An aspartate sits at the very end of the target chain, just past a strand whose backbone is open to pairing with a partner. The target is a TonB C-terminal domain-containing protein from Oxalobacteraceae, and the binder is a 92-residue miniprotein. Nothing here was tested at the bench: the structures and all effects on binding are a model's predictions.

Target sequence: MSNKMFANKHYLGLVAALLLSGAASAIEVPATPDSRNCKADYPRAALANEEQGTVSMSLLVSAGGEVKDSRINKSSGSRALDNAALRKLAACKFAPGSKDGAPADTWTRVDYAWKID

Starting binder: SEEERRELLEELISEMFMIGLFLYFYELGVSPEEFEELLREVKRRRRERGPRGNAAIVVEGATEEQQAEITYELEKLYMEEKKRDMEEYLRQ

This is the structural model for those sequences.
Amino acid sequence: MSNKMFANKHYLGLVAALLLSGAASAIEVPATPDSRNCKADYPRAALANEEQGTVSMSLLVSAGGEVKDSRINKSSGSRALDNAALRKLAACKFAPGSKDGAPADTWTRVDYAWKID
Amino acid sequence: SEEERRELLEELISEMFMIGLFLYFYELGVSPEEFEELLREVKRRRRERGPRGNAAIVVEGATEEQQAEITYELEKLYMEEKKRDMEEYLRQ
Repeated sequence: MSNKMFANKHYLGLVAALLLSGAASAIEVPATPDSRNCKADYPRAALANEEQGTVSMSLLVSAGGEVKDSRINKSSGSRALDNAALRKLAACKFAPGSKDGAPADTWTRVDYAWKID
Repeated sequence: SEEERRELLEELISEMFMIGLFLYFYELGVSPEEFEELLREVKRRRRERGPRGNAAIVVEGATEEQQAEITYELEKLYMEEKKRDMEEYLRQ
């Protein structure tokens, strides 16, 4: 048992204290889509009319990864595109967001950009 | 900028999947010339069904790793669809 053990003992105590007391601020991690089924089909009428745009939404994602509530923050300029994106994401699985390292209900802001190839 | 980095990442992921698609068909005996024709023909058939739509999903506050994963999964879906169309063409 050497001086290394002494030094490691003090270091480990300091690291442990930092970890135990490091919850001074809330850490929020946004929910992210966890499913390959989060891509909406392009509405036929919107595609035929060459409508494009970005809809900005807020989704309340539960700790279980399900969308509990949703709202549009900014329209794409097309009601059809807005509704299609909102409906699809509301049915989509998410990796839940977290608060202070634990899964929690979180509001997640998502931009869904509709593009034509 | 962050947007420019995201677009570059999308291009790189797309290139990676395209190379993978080429290697998949090469292992099945499709020559590089035949692969190019296959791509051209499948693209033509898709255009006959009308304009193709696509989408990008951006999560505000996501880390670059989280956003890259979202982009990867969306691009994967697109390439899987293309692969299936190419396989269907070869069976004719």

At the start, the binder's strand and its flanking loops ran alongside target R109 to D117, while its third helix lay against the target loop bearing T32, P33 and R36. Each mutant was built on, and compared with, the best design so far, called the template.

## Mutant 1: I19→T/A56→S

Binder I19, in the first helix, had no lasting target contact, while A56 in the strand paired its backbone with target A113. The modelled interface improved, and this mutant became the template. S56 kept the pairing and T19 stayed unengaged, but the binder shifted: R46 formed a salt bridge with target D117, and G53 and E81 bonded to target K39. The gain may have come from this repositioning.

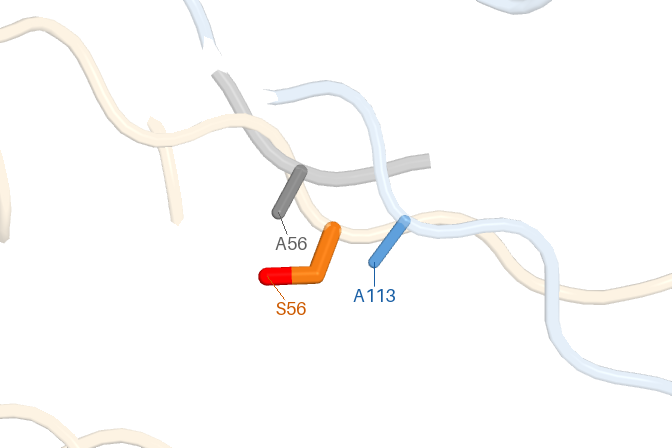
A56→S beside target A113, with the old binder overlaid on the new pose, the old side chain gray, the new one orange and the target blue. Dashes in these pictures mark polar contacts in a single prediction; the text goes by what most predictions agree on, which may be fewer bonds.

## Mutant 2: M16→F/L74→D

Binder M16, in the first helix, made no stable contact, and L74, in the third, grazed target K39. The modelled interface deteriorated sharply, leaving no reliable pose. Putting a charge in place of a leucine near the interface may have been costly, though F16 could also be responsible.

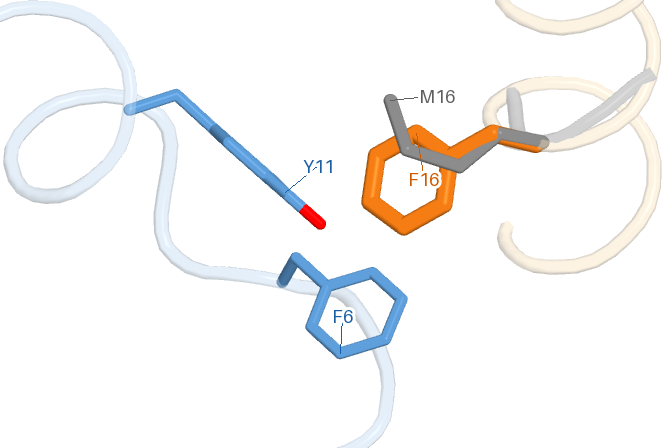
M16→F overlaid on the template's pose, with target F6 and Y11.

## Mutant 3: E60→L/L77→F

Binder loop residue E60 held target R109 through both backbone and a salt bridge, and L77 in the third helix rested on target R36. With these substitutions the modelled interface deteriorated. Both new residues kept their partners, but leucine cannot pair with a charge. Losing that salt bridge, and the one from E81 to target K39, probably contributed.

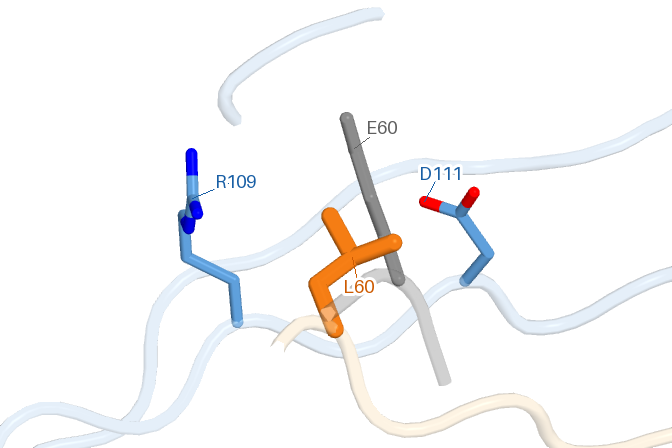
E60→L with target R109 and D111, the old binder overlaid on the new pose.

## Mutant 4: E69→L/Y78→F

In the binder's third helix, E69 had no regular partner, whereas Y78 leaned on target D117 and hydrogen-bonded to it. The modelled interface deteriorated badly. F78 still touched the aspartate but lacked the hydroxyl for that bond, a plausible cause. Binder G53 also released target K39, while T19 met target F6.

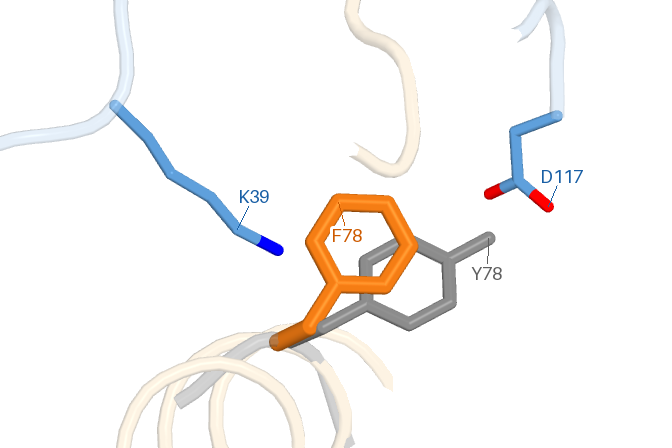
Y78→F with target K39 and D117, the old binder overlaid on the new pose.

## Mutant 5: G53→R/Y72→L

G53, opening the binder's strand, made a backbone hydrogen bond to target K39; Y72 in the third helix had no persistent contact. A large deterioration of the modelled interface followed. R53 only brushed target K115, and binder R46 and Y78 both let go of target D117. Arginine may sit poorly among the target's lysines, though its effect was not isolated.

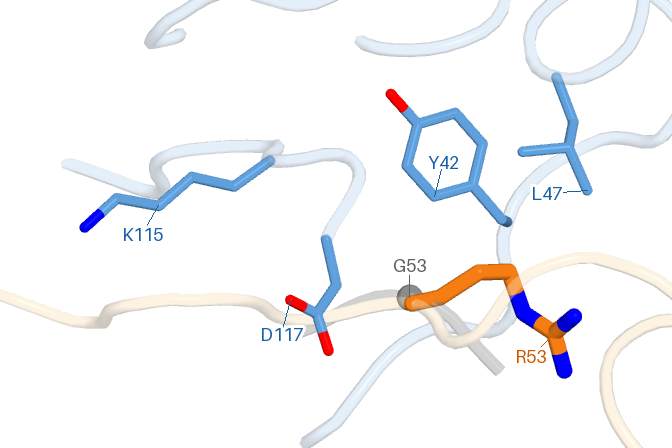
G53→R with target Y42, L47, K115 and D117.

## Mutant 6: Y72→K/E80→W

Neither Y72 nor E80, both in the binder's third helix, consistently touched the target. The modelled interface deteriorated severely, and the binder could not be placed with confidence. Contacts do not explain this, although both mutants lacking Y72 fared badly, hinting at a structural role.

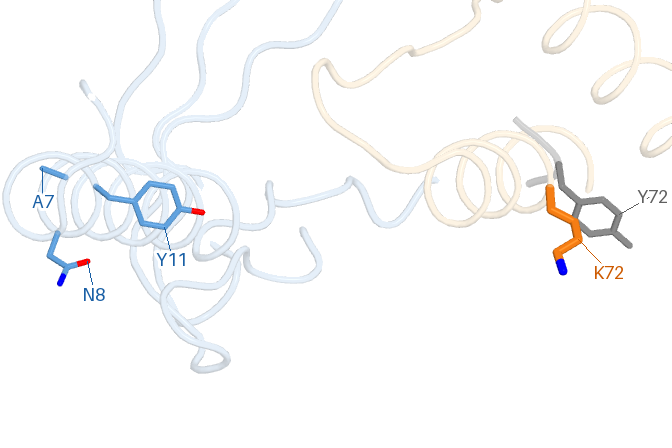
Y72→K with target A7, N8 and Y11.

## Mutant 7: E27→L/K43→E

Binder E27, in the first helix, had no settled contact, while K43, in the second, lay against target D117. The modelled interface deteriorated. E43 lost that contact, the pose shifted, and the salt bridge from binder R46 to the aspartate disappeared. Repulsion between acidic side chains is a reasonable explanation.

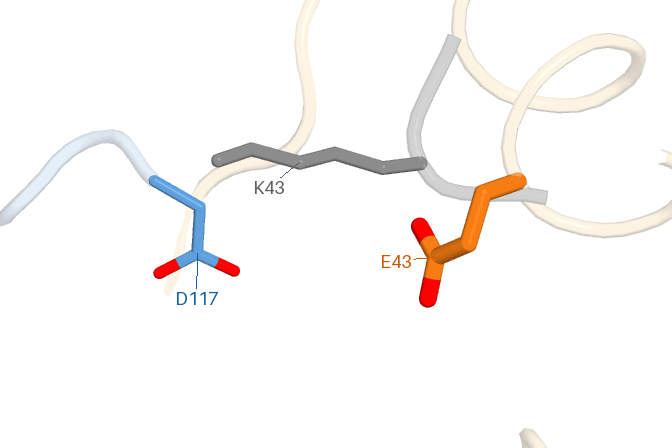
K43→E with target D117.

## Mutant 8: G20→L/N54→I

G20 in the binder's first helix had no regular target partner, and strand residue N54 paired its backbone with target K115. Here the modelled interface deteriorated greatly, with no trustworthy pose. Leucine might crowd the fold where glycine fitted, or isoleucine might disturb the strand's end.

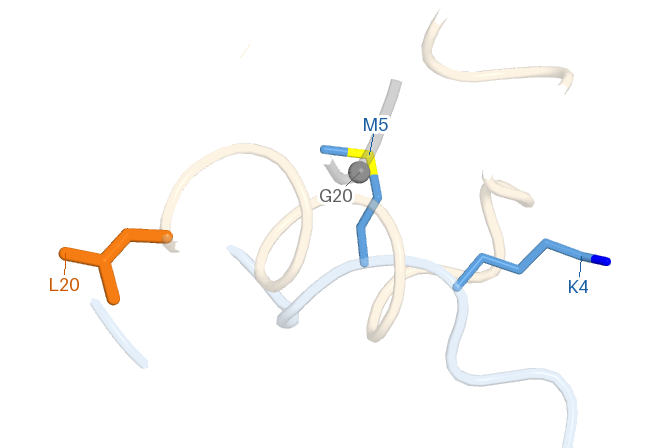
G20→L overlaid on the template's pose, with target K4 and M5.

## Mutant 9: P51→E/R52→G

In the loop before the binder's strand, P51 skimmed target Y42, and R52 lightly touched target K39 and D117. The modelled interface improved, giving a new template. G52 paired its backbone with target D117, while E51 merely grazed target L47. Binder R47, R49 and N54 engaged target L47, R44 and K39 respectively, though R46 and G53 lost their bonds. A more flexible loop probably let the pairing reach the target's last residue.

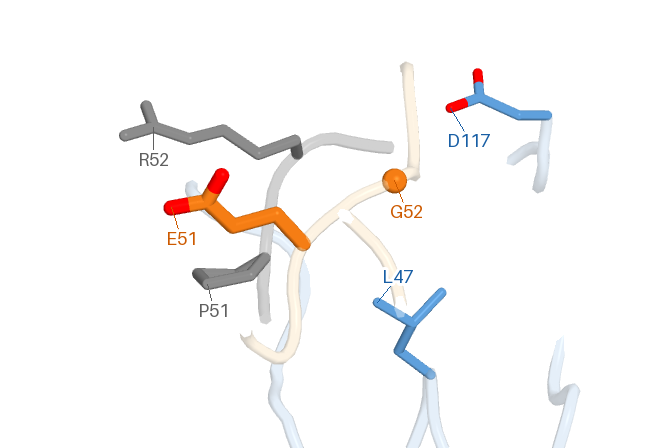
P51→E/R52→G with target L47 and D117, the old binder overlaid on the new pose.

## Mutant 10: V59→E/G61→M

Binder strand residue V59 sat against target P30, which G61 in the following loop just reached. The modelled interface deteriorated steeply, and no dependable pose emerged. Glutamate likely suits this nonpolar contact poorly, and methionine may have restricted the turn.

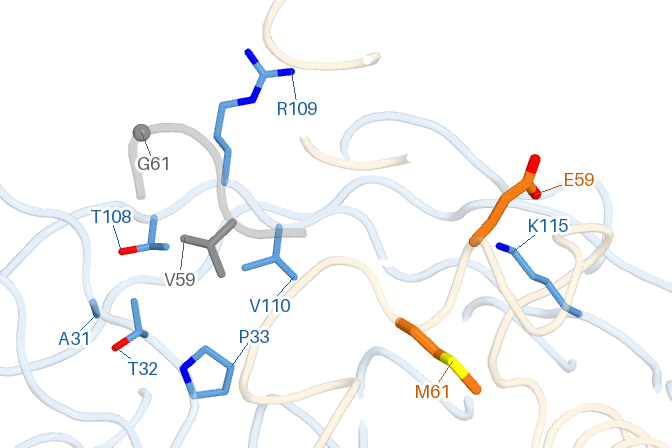
V59→E/G61→M overlaid on the template's pose, with target residues including A31 to P33 and T108 to V110.

## Mutant 11: I57→L/E81→K

I57 in the binder's strand nestled against target C38 and Y112; E81 in the third helix now only brushed target K39. The modelled interface deteriorated heavily, without a credible pose. Leucine's different branching may fit badly, or K81 may repel the target lysine; the two cannot be separated here.

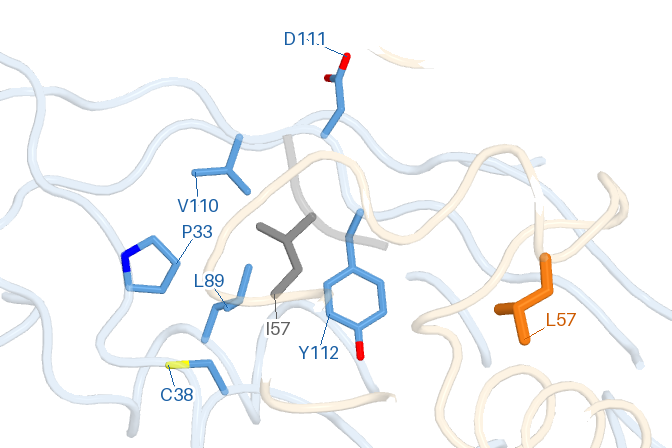
I57→L overlaid on the template's pose, with target residues including P33, C38 and Y112.

## Mutant 12: G52→V/I57→H

Binder G52 supplied the backbone bond to target D117, and I57 the packing against target C38 and Y112. The modelled interface deteriorated markedly. V52 traded its bond for contact with target Y42 and L47. H57 kept its neighbours, added target P33 and bonded to the backbone of target C38. The broken pairing, or a polar ring in a nonpolar spot, may have outweighed these additions.

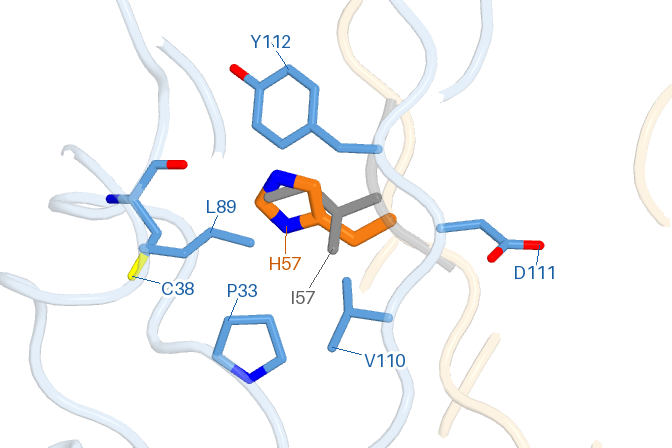
I57→H with target residues including P33, C38 and Y112.

## Mutant 13: A55→G/E73→Q

Binder strand residue A55 rested on target Y112, and E73 in the third helix skimmed target S35. The modelled interface was about unchanged, so the template stayed. G55 largely withdrew, while Q73 settled against target S35 and Y78 against target K39. Small losses and gains may have cancelled.

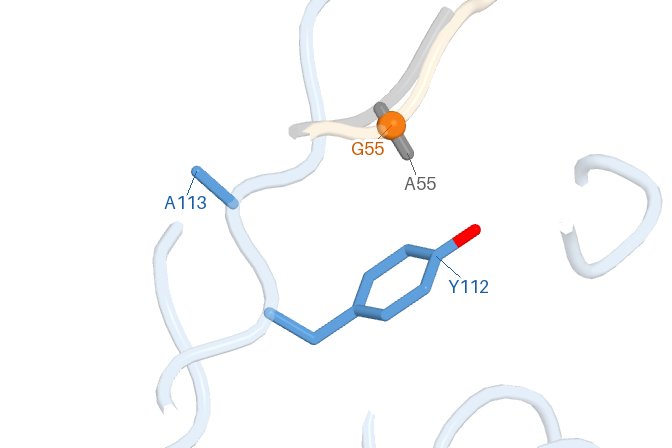
A55→G with target Y112 and A113.

## Mutant 14: G52→N/N54→S

Binder G52 and N54 paired with the backbone of target D117 and K115, and N54 also bonded to target K39. The modelled interface held roughly level, and neither substitution was kept. Both backbone bonds survived, although the bond to K39 went. Asparagine can adopt some of glycine's unusual backbone shapes, perhaps explaining why it was tolerated.

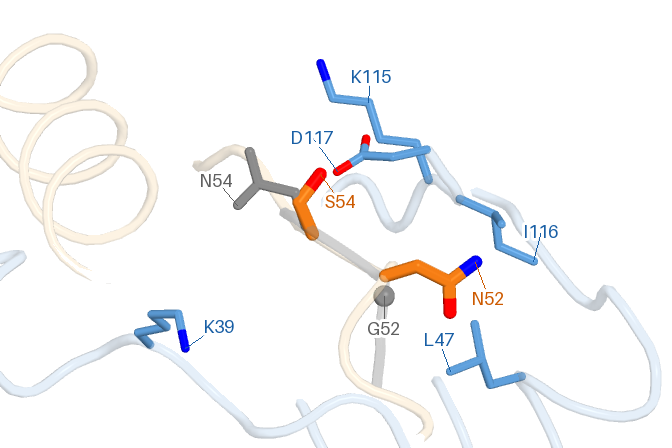
G52→N/N54→S with target K39, L47 and K115 to D117.

## Mutant 15: G52→L/S56→V

Binder G52 and S56 made backbone bonds with target D117 and A113. This time the modelled interface deteriorated. V56 stayed paired, but L52 only leaned on the aspartate, suggesting that the loop was the likelier source of trouble.

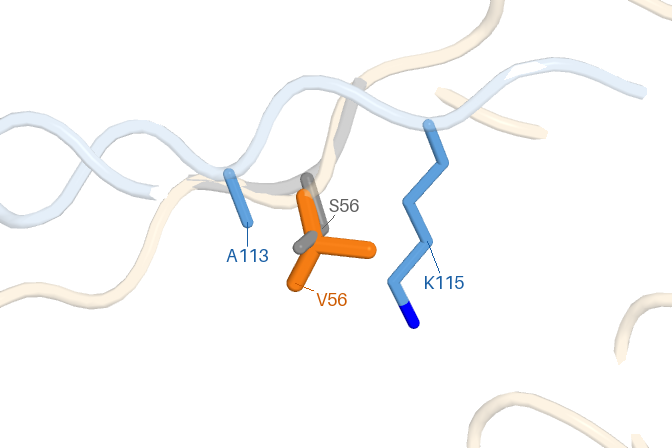
S56→V with target A113 and K115.

## Mutant 16: R47→N/G53→Y

R47 in the binder's second helix lay on target L47, while G53 made only glancing contacts, including with target Y42. The modelled interface came out much the same, leaving the template in place. Y53 spread over target K39, A40, Y42 and W114 and bonded to target Y112. However, N47 nearly lost touch and binder R46 approached the like charge of target K39, possibly offsetting the gains.

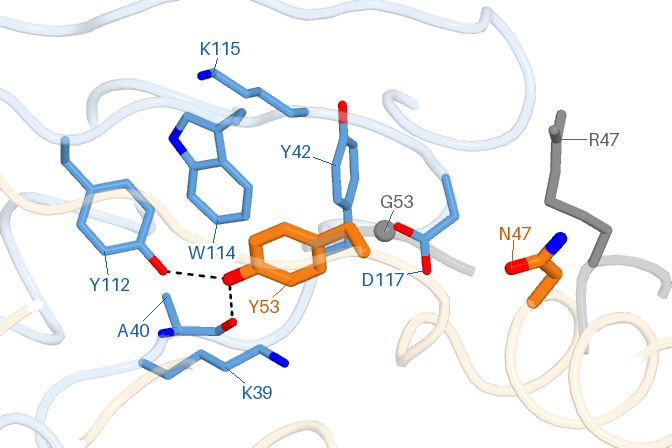
R47→N/G53→Y with target residues including K39, Y42, Y112 and W114.

## Mutant 17: Q66→D/K82→L

In the binder's third helix, Q66 touched target T32 and K82 had no lasting contact. The modelled interface improved, and both substitutions were carried forward. D66 kept the same partner and L82 gained none, but binder E73 and E80 now engaged target R36, the latter through a salt bridge. The benefit may be indirect, through a better seated helix.

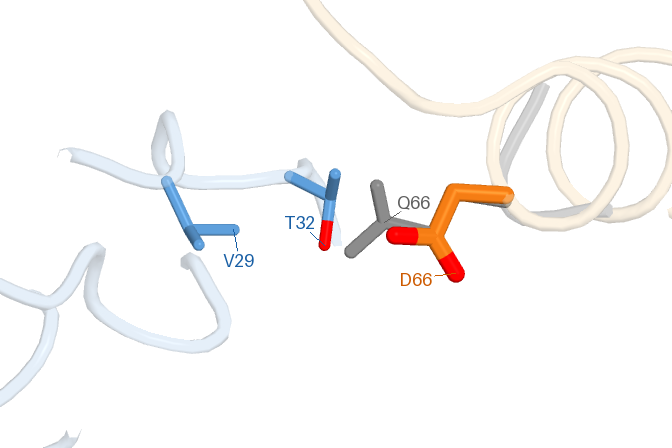
Q66→D with target V29 and T32.

## Mutant 18: G52→Y/L74→T

Binder G52 paired with target D117, and L74 in the third helix pressed against target S35. The modelled interface deteriorated by a wide margin. Y52 touched the aspartate without the backbone bond, T74 scarcely reached the serine, and binder E73 and Y78 lost packing contacts. Both loop and helix probably suffered.

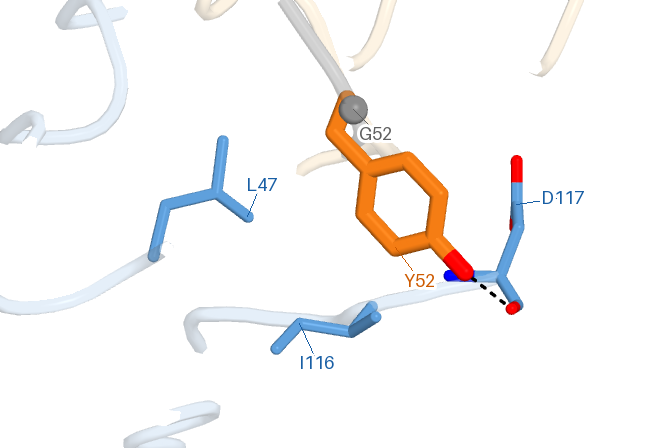
G52→Y with target L47, I116 and D117.

## The best design

Mutant 17 ranked highest, combining I19→T/P51→E/R52→G/A56→S/Q66→D/K82→L. Its interface was confidently predicted and greatly improved over the start.

Final binder: SEEERRELLEELISEMFMTGLFLYFYELGVSPEEFEELLREVKRRRRERGEGGNASIVVEGATEEDQAEITYELEKLYMEELKRDMEEYLRQ

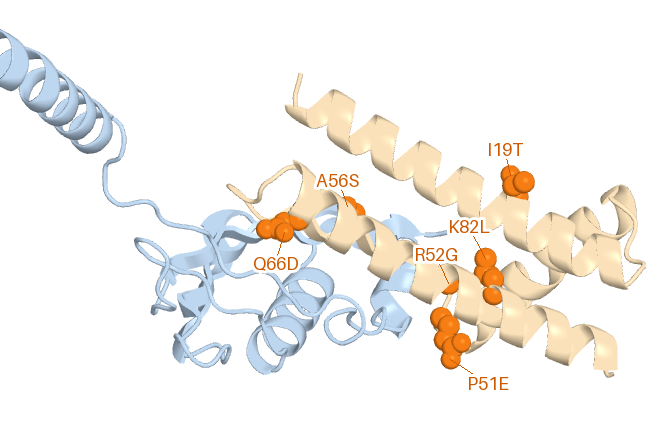
The final complex, with the target pale blue, the binder pale orange and side chains that differ from the start as orange spheres.

## What this target wants

The predictions favor a continuous run of backbone pairing, from binder positions 52, 54, 56, 58 and 60 to target D117, K115, A113, D111 and R109. Along it, they favor nonpolar I57 against target C38 and Y112, V59 against target P30, and acidic E60 beside target R109. Binder position 52 did best with glycine and tolerated asparagine, whereas valine, leucine and tyrosine lost the pairing.

On the binder's third helix, the favored pattern is nonpolar I70, L74 and L77 along the target loop from T32 to R36, with acidic E80 and E81 facing target R36 and K39. The target's terminal D117 appears best served by the hydroxyl of binder Y78 and a nearby basic K43.

Because substitutions came in pairs, individual blame remains an inference. Still, the predictions argue against acids at binder positions 43, 59 and 74, basic residues at 53 and 81, and replacing I57 or Y72. They also suggest that extra side-chain contacts are a poor trade for a lost backbone bond.